Side-chain changes in a minibinder designed against CbiX

The target was the cobalamin biosynthesis protein CbiX from Actinomycetota, possibly represented here by only one domain. Its site consisted mainly of strands and adjoining loops, with hydrophobic side chains bordered by charged ones.

Target sequence: MRSDAVGSSCVVGHRGGPYRSDVPDTVLLIAHGSRNPAAQTDHERLCGSVGAAAGITVRPAYLELAEPSITDAIDSAVADGAAQVRLVPLFLHTGNHVARDIPEIVEAARRAHPEVVIILDEHVGADPALVDLIAARI

Starting minibinder, 64 residues: QPEEYYEIIYNEKGEIAEIKIYYKDKLIGTVPFRDKNGNKLDAARVEEMMRAYLRYIERLKRRQ

Predicted complex (target, then binder):
């Protein structure tokens, strides 16, 4: 197998107008996971509230210690008919989980579901809106 | 190299098998051109997947 790198001027297709395909069918909010069931209850409540606010299916996923795993959550979304899945890591900092572990899981999921759009979004700590949220509390 | 680029992956027959899309040296997504049996995927589906990843890059640019 061989590859060629091609610059942005060779991008296929047109970038214009709104597309329904740029709205995910399912969003997975990724938590680290905890043995404390209160943490799972909090995470499920957040998924429900964000889902209601956005009008999109939002489901929990966990890196470890709780179900479903990230892999299982992606598999389930695809089995339910999702053609586009977006993963949102609920992490404040760029640790090894954000920088390595979650990206590796997503890469494997793309190989398992080659015809599904799987987007790993930035972790929430990278969003400038977090500054406004915190500043409003102090 | 440009912030936004893609990498073309060829199979052993020299046919395009997939494209990898990058933004700021991070892999954004992979779009197959052929299924696991080597058959061409529908061109409209391939374009739809490409557009979805490129639209996400535009969202990233606006988030800054």
């Amino acid at each position: 197998m061989r590859s060629d790198a091609v610059g942005s001027s060779c991008v296929v297709g047109h970038r214009g107008g709104p597309y329904r395909s740029d709205v995910p069918d399912t969003v997975l909010l990724i938590a680290h996971g905890s043995r404390n069931p209160a943490a799972q209850t909090d995470h499920e409540r957040l998924c429900g509230s964000v889902g209601a606010a956005a009008g999109i299916t939002v489901r929990p996923a966990y890196l470890e210690l709780a179900e479903p795993s990230i892999t299982d959550a992606i598999d389930s979304a695809v089995a339910d008919g999702a053609a586009q899945v977006r993963l949102v890591p609920l992490f404040l900092h760029t640790g090894n989980h954000v920088a390595r572990d979650i990206p590796e899981i997503v890469e494997a999921a793309r190989r398992a579901h080659p015809e599904v759009v799987i987007i790993l979004d930035e972790h929430v700590g990278a969003d400038p809106a977090l500054v406004d949220l915190i500043a409003a509390r102090i | 190299q440009p912030e936004e680029y893609y990498e073309i992956i060829y199979n052993e027959k020299g046919e395009i098998a997939e494209i990898k899309i990058y933004y700021k040296d991070k892999l954004i997504g992979t779009v197959p051109f052929r299924d696991k049996n080597g058959n061409k995927l529908d061109a409209a589906r391939v374009e739809e997947m490409m557009r979805a990843y490129l639209r996400y890059i535009e969202r990233l640019k606006r988030r800054q």

In the starting model, the binder's helix lay along the target strand carrying Val117, Ile118 and Ile119. Target Pro114 and Glu115 flanked this strand at one end, and target Asp121 and Glu122 at the other, with target Arg86 nearby. The binder's first strand also paired with the target's N-terminal segment. All structures and binding effects described here were computed, and none was measured.

1. M49F was predicted to impair binding severely relative to the starting design. Met49, in the binder's helix, rested against target Glu115 and Val117. Phenylalanine kept both contacts and added target Val116, but binder Pro32, Leu41 and Leu54 lost their respective contacts with target Pro114, Glu115 and Val11. The rigid ring may have disturbed packing that the flexible methionine allowed.

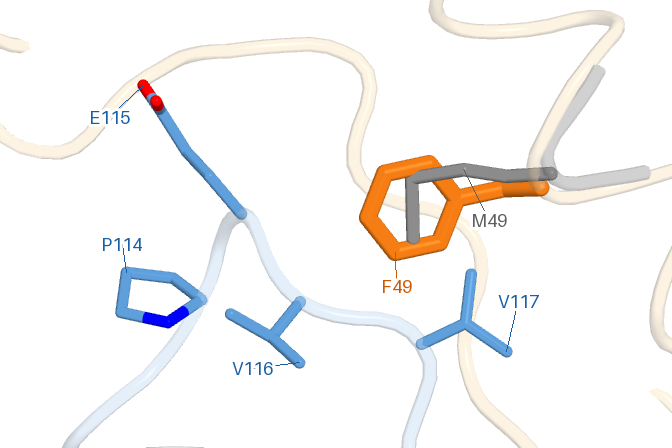
M49F beside target Pro114, Glu115, Val116 and Val117, with the old side chain in gray, the new one in orange and target residues in blue. Only one of the repeated predictions is pictured each time, with dashes for its possible hydrogen bonds; the text counts only contacts that most of the models share.

2. With Y53L, predicted affinity decreased sharply. Tyr53 of the binder's helix lay across target Val117, Ile118 and Ile119 and formed a hydrogen bond to the Ile118 backbone. The variant could not be placed reliably on the target. Leucine is shorter and has no hydroxyl, so the ring's broad surface, its hydrogen bond or both probably anchored the helix.

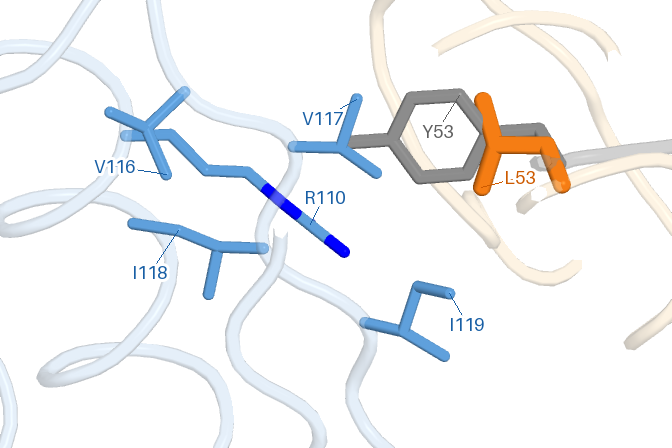
Y53L with target Arg110, Val117, Ile118 and Ile119.

3. L54Q left predicted affinity essentially unchanged. Leu54 in the binder's helix touched target Val11, whereas glutamine found no lasting partner. Binder Arg55 also lost its salt bridge to target Asp22, and binder Arg51 approached the similarly charged target Arg15. The hydrophobic contact appeared dispensable, but the change was not carried forward.

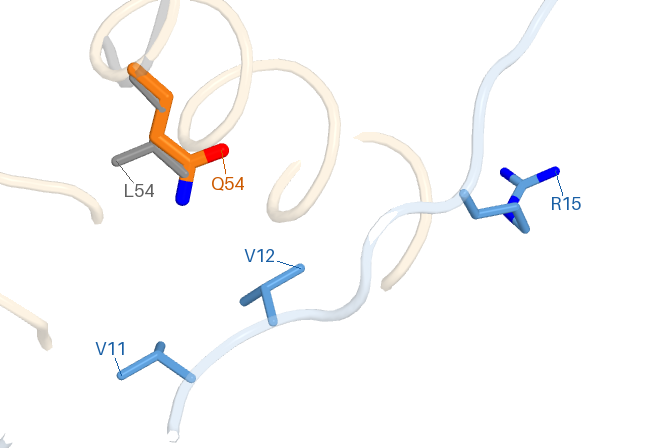
L54Q with target Val11, Val12 and Arg15.

4. Y56K underperformed the starting design in silico by a wide margin. Tyr56 in the binder's helix packed against target Ile119 and was hydrogen-bonded to target Asp121. The lysine variant had no dependable binding position, so its contacts could not be assessed. An added positive charge may have been unfavorable where binder Arg59 already lay close to target Arg86.

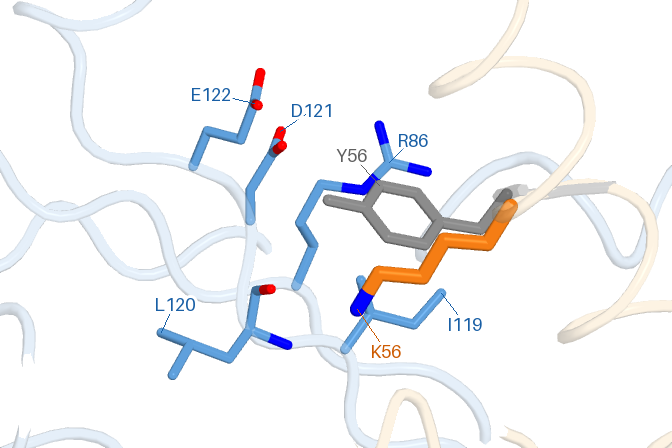
The Y56K variant laid onto the earlier design's pose, with target Arg86, Ile119 and Asp121.

5. Y10F was predicted to have little effect on binding and was not kept. Tyr10, in the binder's first strand, contacted target Arg2, Ser3 and Asp4, with a backbone hydrogen bond to Arg2 and another hydrogen bond to Asp4. Phenylalanine held none of these steadily. The binder shifted, losing further strand contacts, while its Arg45 gained a hydrogen bond to the backbone of target Ala83. This suggested that the N-terminal pairing contributed little.

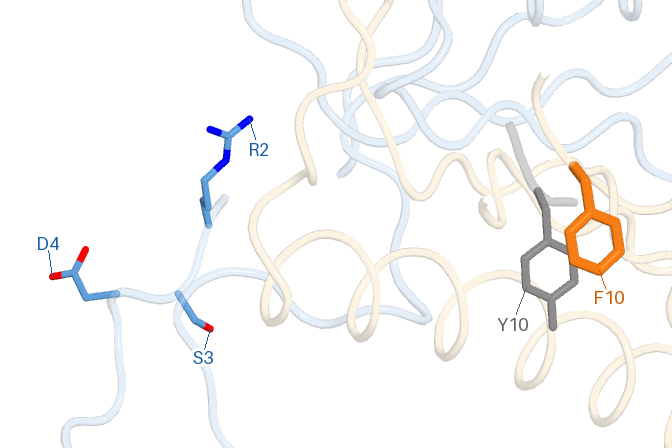
Y10F with target Arg2, Ser3 and Asp4.

6. Predicted affinity decreased greatly with Y56R. As with lysine, no reliable bound arrangement emerged once the binder's tyrosine, which had engaged target Ile119 and Asp121, was replaced. Arginine could in principle pair with that aspartate, but the two results together suggested that this position disfavored positive charge, perhaps because of target Arg86.

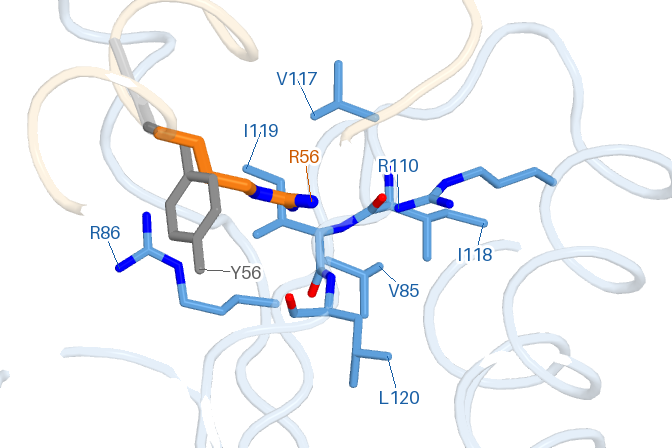
The Y56R variant laid onto the earlier design's pose, with target Arg86, Val117, Ile118 and Ile119.

7. E58T performed on a par with the starting design in silico and was set aside. Neither glutamate nor threonine at this position in the binder's helix made a persistent target contact, which probably explained the tolerance. Binder Leu54 lost its contact with target Val11 at no evident cost.

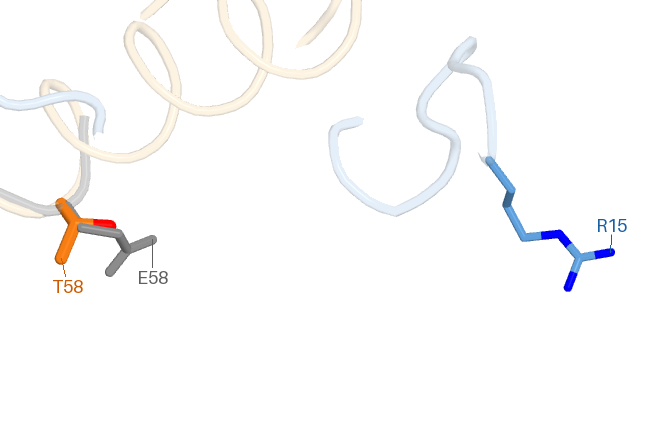
E58T with target Arg15.

8. E4R was predicted to impair binding. Glu4, in the binder's first strand, lay against target Ser8 and shared a backbone hydrogen bond with it; arginine kept only the packing. Elsewhere, binder Leu60 lost contact with target Glu122, and binder Arg45 gained a hydrogen bond to the backbone of target Ala83. These mixed differences identified no clear cause.

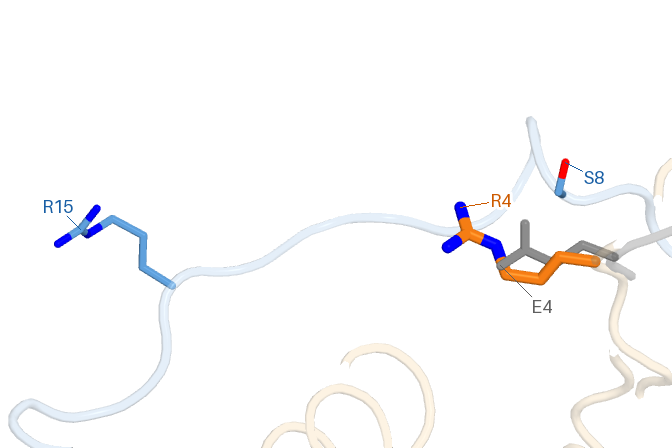
E4R with target Ser8 and Arg15.

9. With E4I, predicted affinity stayed about the same, and the starting design remained the best design so far. Isoleucine lost both interactions with target Ser8, and the binder shifted. Hydrogen bonds from binder Tyr6 to target Val6 and from binder Glu7 to target Ser3 also disappeared. Loss of the Ser8 hydrogen bond alone was therefore unlikely to explain the arginine result.

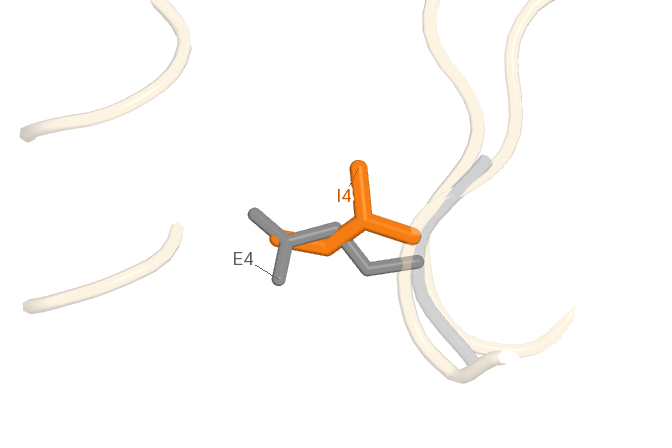
E4I with the old binder laid onto the new pose and no target residue near enough to be drawn.

10. G14L made no appreciable difference to predicted binding and was not adopted. Gly14, in a binder loop, only grazed target Arg2. The larger leucine settled against that residue, while binder Leu54 lost contact with target Val11. Extra packing at the target's N-terminus seemed to offer no net benefit.

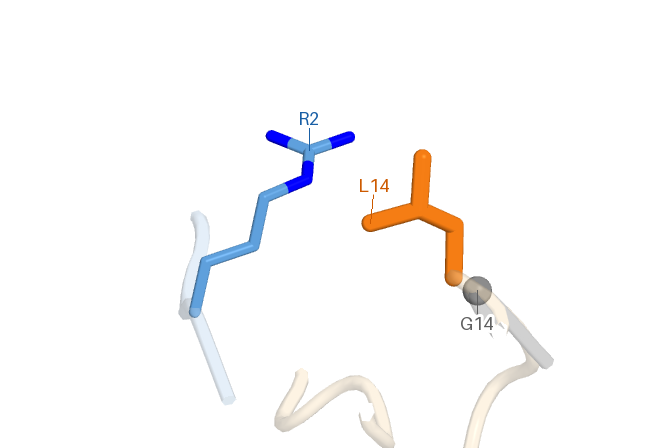
G14L with target Arg2.

11. L41I was predicted to improve binding, and this variant became the best design so far. Both leucine and isoleucine in this binder loop packed against target Glu115. Binder Lys36 gained a contact with target Pro114, although binder Asp35 came near the like charge of target Glu115. Isoleucine branches closer to the backbone and may have seated the loop more favorably while preserving a nonpolar contact.

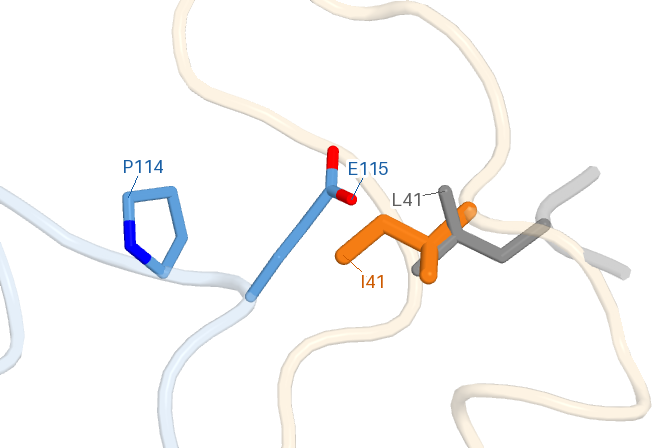
L41I with target Pro114 and Glu115.

12. E4D, made on the L41I design, underperformed it in silico. In that design, binder Glu4 only rested against target Ser8. Aspartate kept this contact and added hydrogen bonding, including between the backbones. However, binder Lys36 parted from target Pro114, binder Glu48 from target Arg20, and binder Asp35 from target Glu115. The cause was unclear, but the added bonds to Ser8 brought no overall advantage.

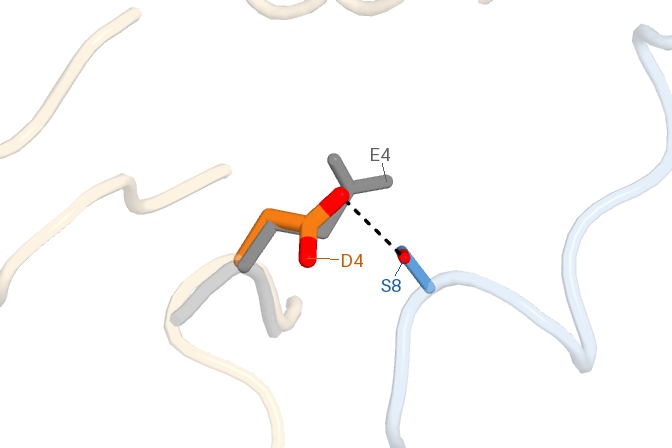
E4D with target Ser8.

13. Y56E roughly matched the best design so far in silico, and tyrosine was retained. Glutamate preserved the packing against target Ile119 and formed a salt bridge with target Arg86, but replaced the hydrogen bond to target Asp121 with a close approach of like charges. Binder Ile41 gained contact with target Pro114, and binder Leu60 lost target Glu122. An aromatic ring thus appeared unnecessary, and the contrast with lysine and arginine supported an influence of Arg86 on the charge tolerated here.

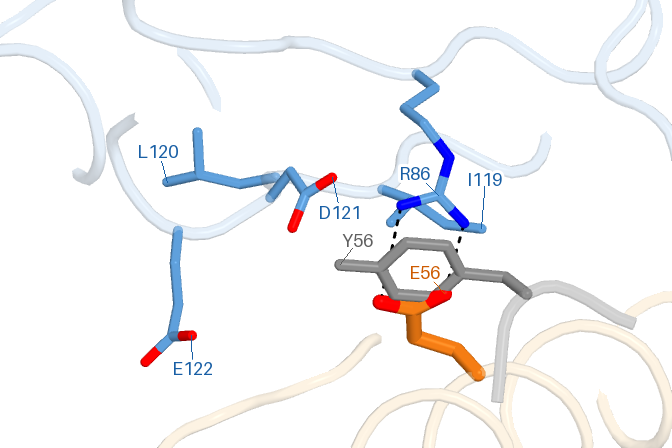
Y56E with target Arg86, Ile119, Asp121 and Glu122.

14. Predicted affinity was little altered by L60I, which was not kept. Leu60, near the end of the binder's helix, lay against target Glu122, whereas isoleucine only brushed target Asp121 and Glu122. Binder Glu48 also lost its contact with target Arg20. Neither packing interaction appeared essential.

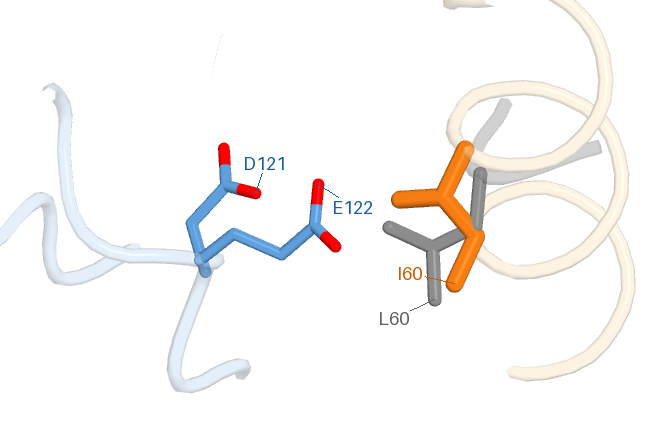
L60I with target Asp121 and Glu122.

15. I41K was predicted to impair binding strongly. In the binder loop, lysine exchanged isoleucine's packing against target Glu115 for a salt bridge with it. Binder Glu48 lost target Arg20, but that had been tolerated in the preceding trial. Nonpolar packing probably mattered more here than charge pairing, since a salt bridge may not repay the cost of removing water from its partners.

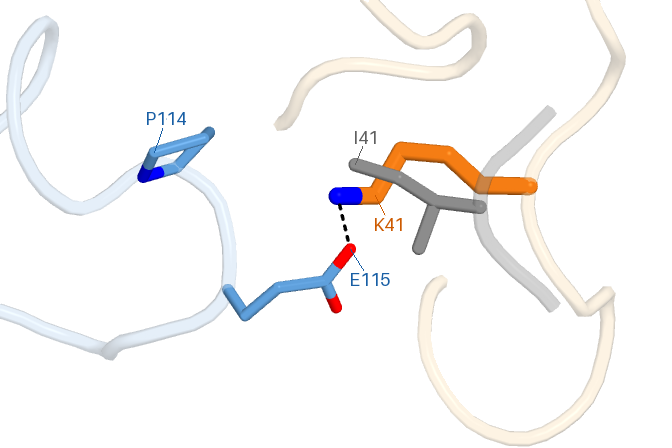
I41K with target Pro114 and Glu115.

16. A52M decreased predicted affinity. Ala52 in the binder's helix sat against target Val117, and methionine retained that contact while reaching target Gln84. Binder Lys36 and Asp35, however, drew away from target Pro114 and Glu115, and binder Glu48 from target Arg20. The longer side chain may have prevented the close fit that alanine permitted.

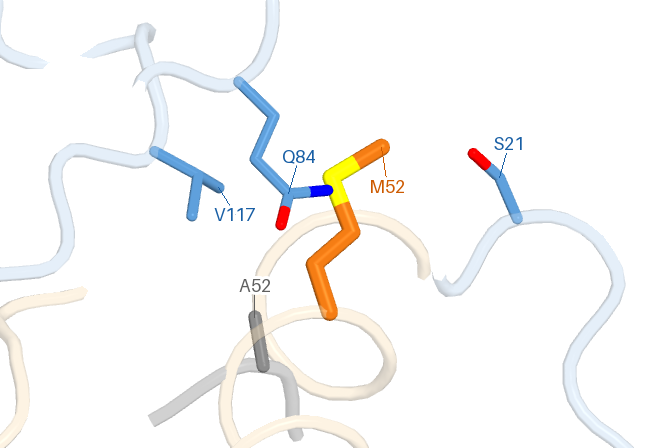
A52M with target Ser21, Gln84 and Val117.

17. I8E was predicted to leave binding about the same and was not carried forward. Ile8, in the binder's first strand, packed against target Val6 and shared a backbone hydrogen bond with target Asp4. Glutamate made only glancing contact with target Met1 and Ser3, and binder Glu48 again lost target Arg20. Once more, the N-terminal pairing seemed expendable.

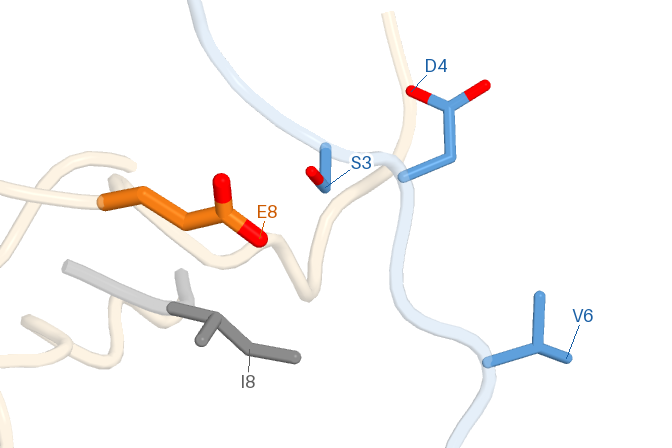
I8E with target Ser3, Asp4 and Val6.

18. P32N outperformed the best design so far in silico and was retained. Pro32, in the binder's third strand, rested on target Pro114. Asparagine kept that contact and added a hydrogen bond to the Pro114 backbone, while binder Ile41 also came to pack against that proline. Unlike proline, asparagine can donate hydrogen bonds, which may have secured this edge of the interface.

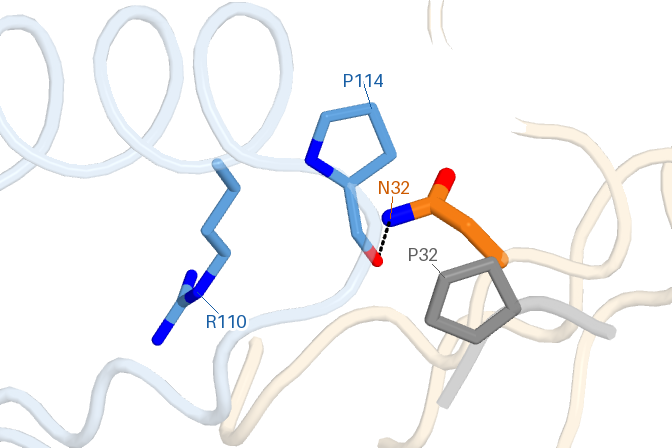
P32N with target Arg110 and Pro114.

The best design overall was L41I+P32N, which outperformed the starting design in silico. Its interface was modelled with confidence and included no steady contact between the binder's first strand and the target's N-terminal segment.

Final sequence: QPEEYYEIIYNEKGEIAEIKIYYKDKLIGTVNFRDKNGNKIDAARVEEMMRAYLRYIERLKRRQ

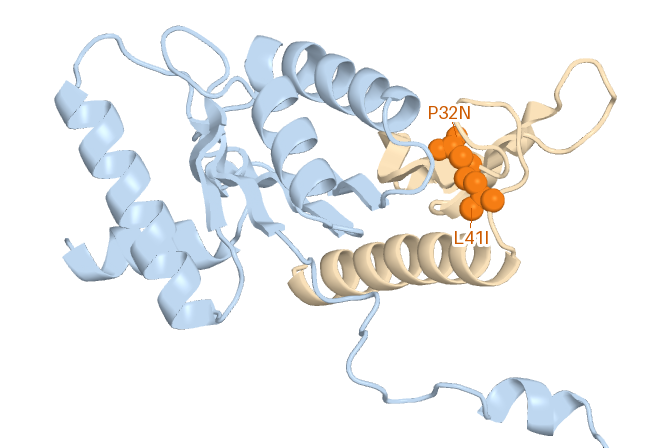
The whole final complex, with the target in pale blue, the binder in pale orange and the side chains that differ from the start as orange spheres.

Taken together, the predictions favored a binder helix fitted closely against target Val117 to Ile119. On that helix they preferred flexible Met49 to phenylalanine, small Ala52 to methionine, and Tyr53, with its hydrogen bond to the target backbone, to leucine. Binder position 56 accepted tyrosine or glutamate, each combining packing against target Ile119 with a polar interaction. Beside target Pro114 and Glu115, the preferred binder residues were a branched, nonpolar isoleucine at position 41 and a hydrogen-bonding asparagine at position 32. Binder Arg63 formed salt bridges with target Asp121 and Glu122 in both the starting and final models, but its contribution was not tested.

The predictions disfavored positive charge at binder positions 41 and 56, added bulk at 49 and 52, and arginine or aspartate at position 4. The changes tried at binder positions 8, 10, 14, 54, 58 and 60 made little difference. A new contact did not by itself signal higher predicted affinity: the favored changes preserved the helix's packing while refining the fit around the target loop at Pro114 and Glu115.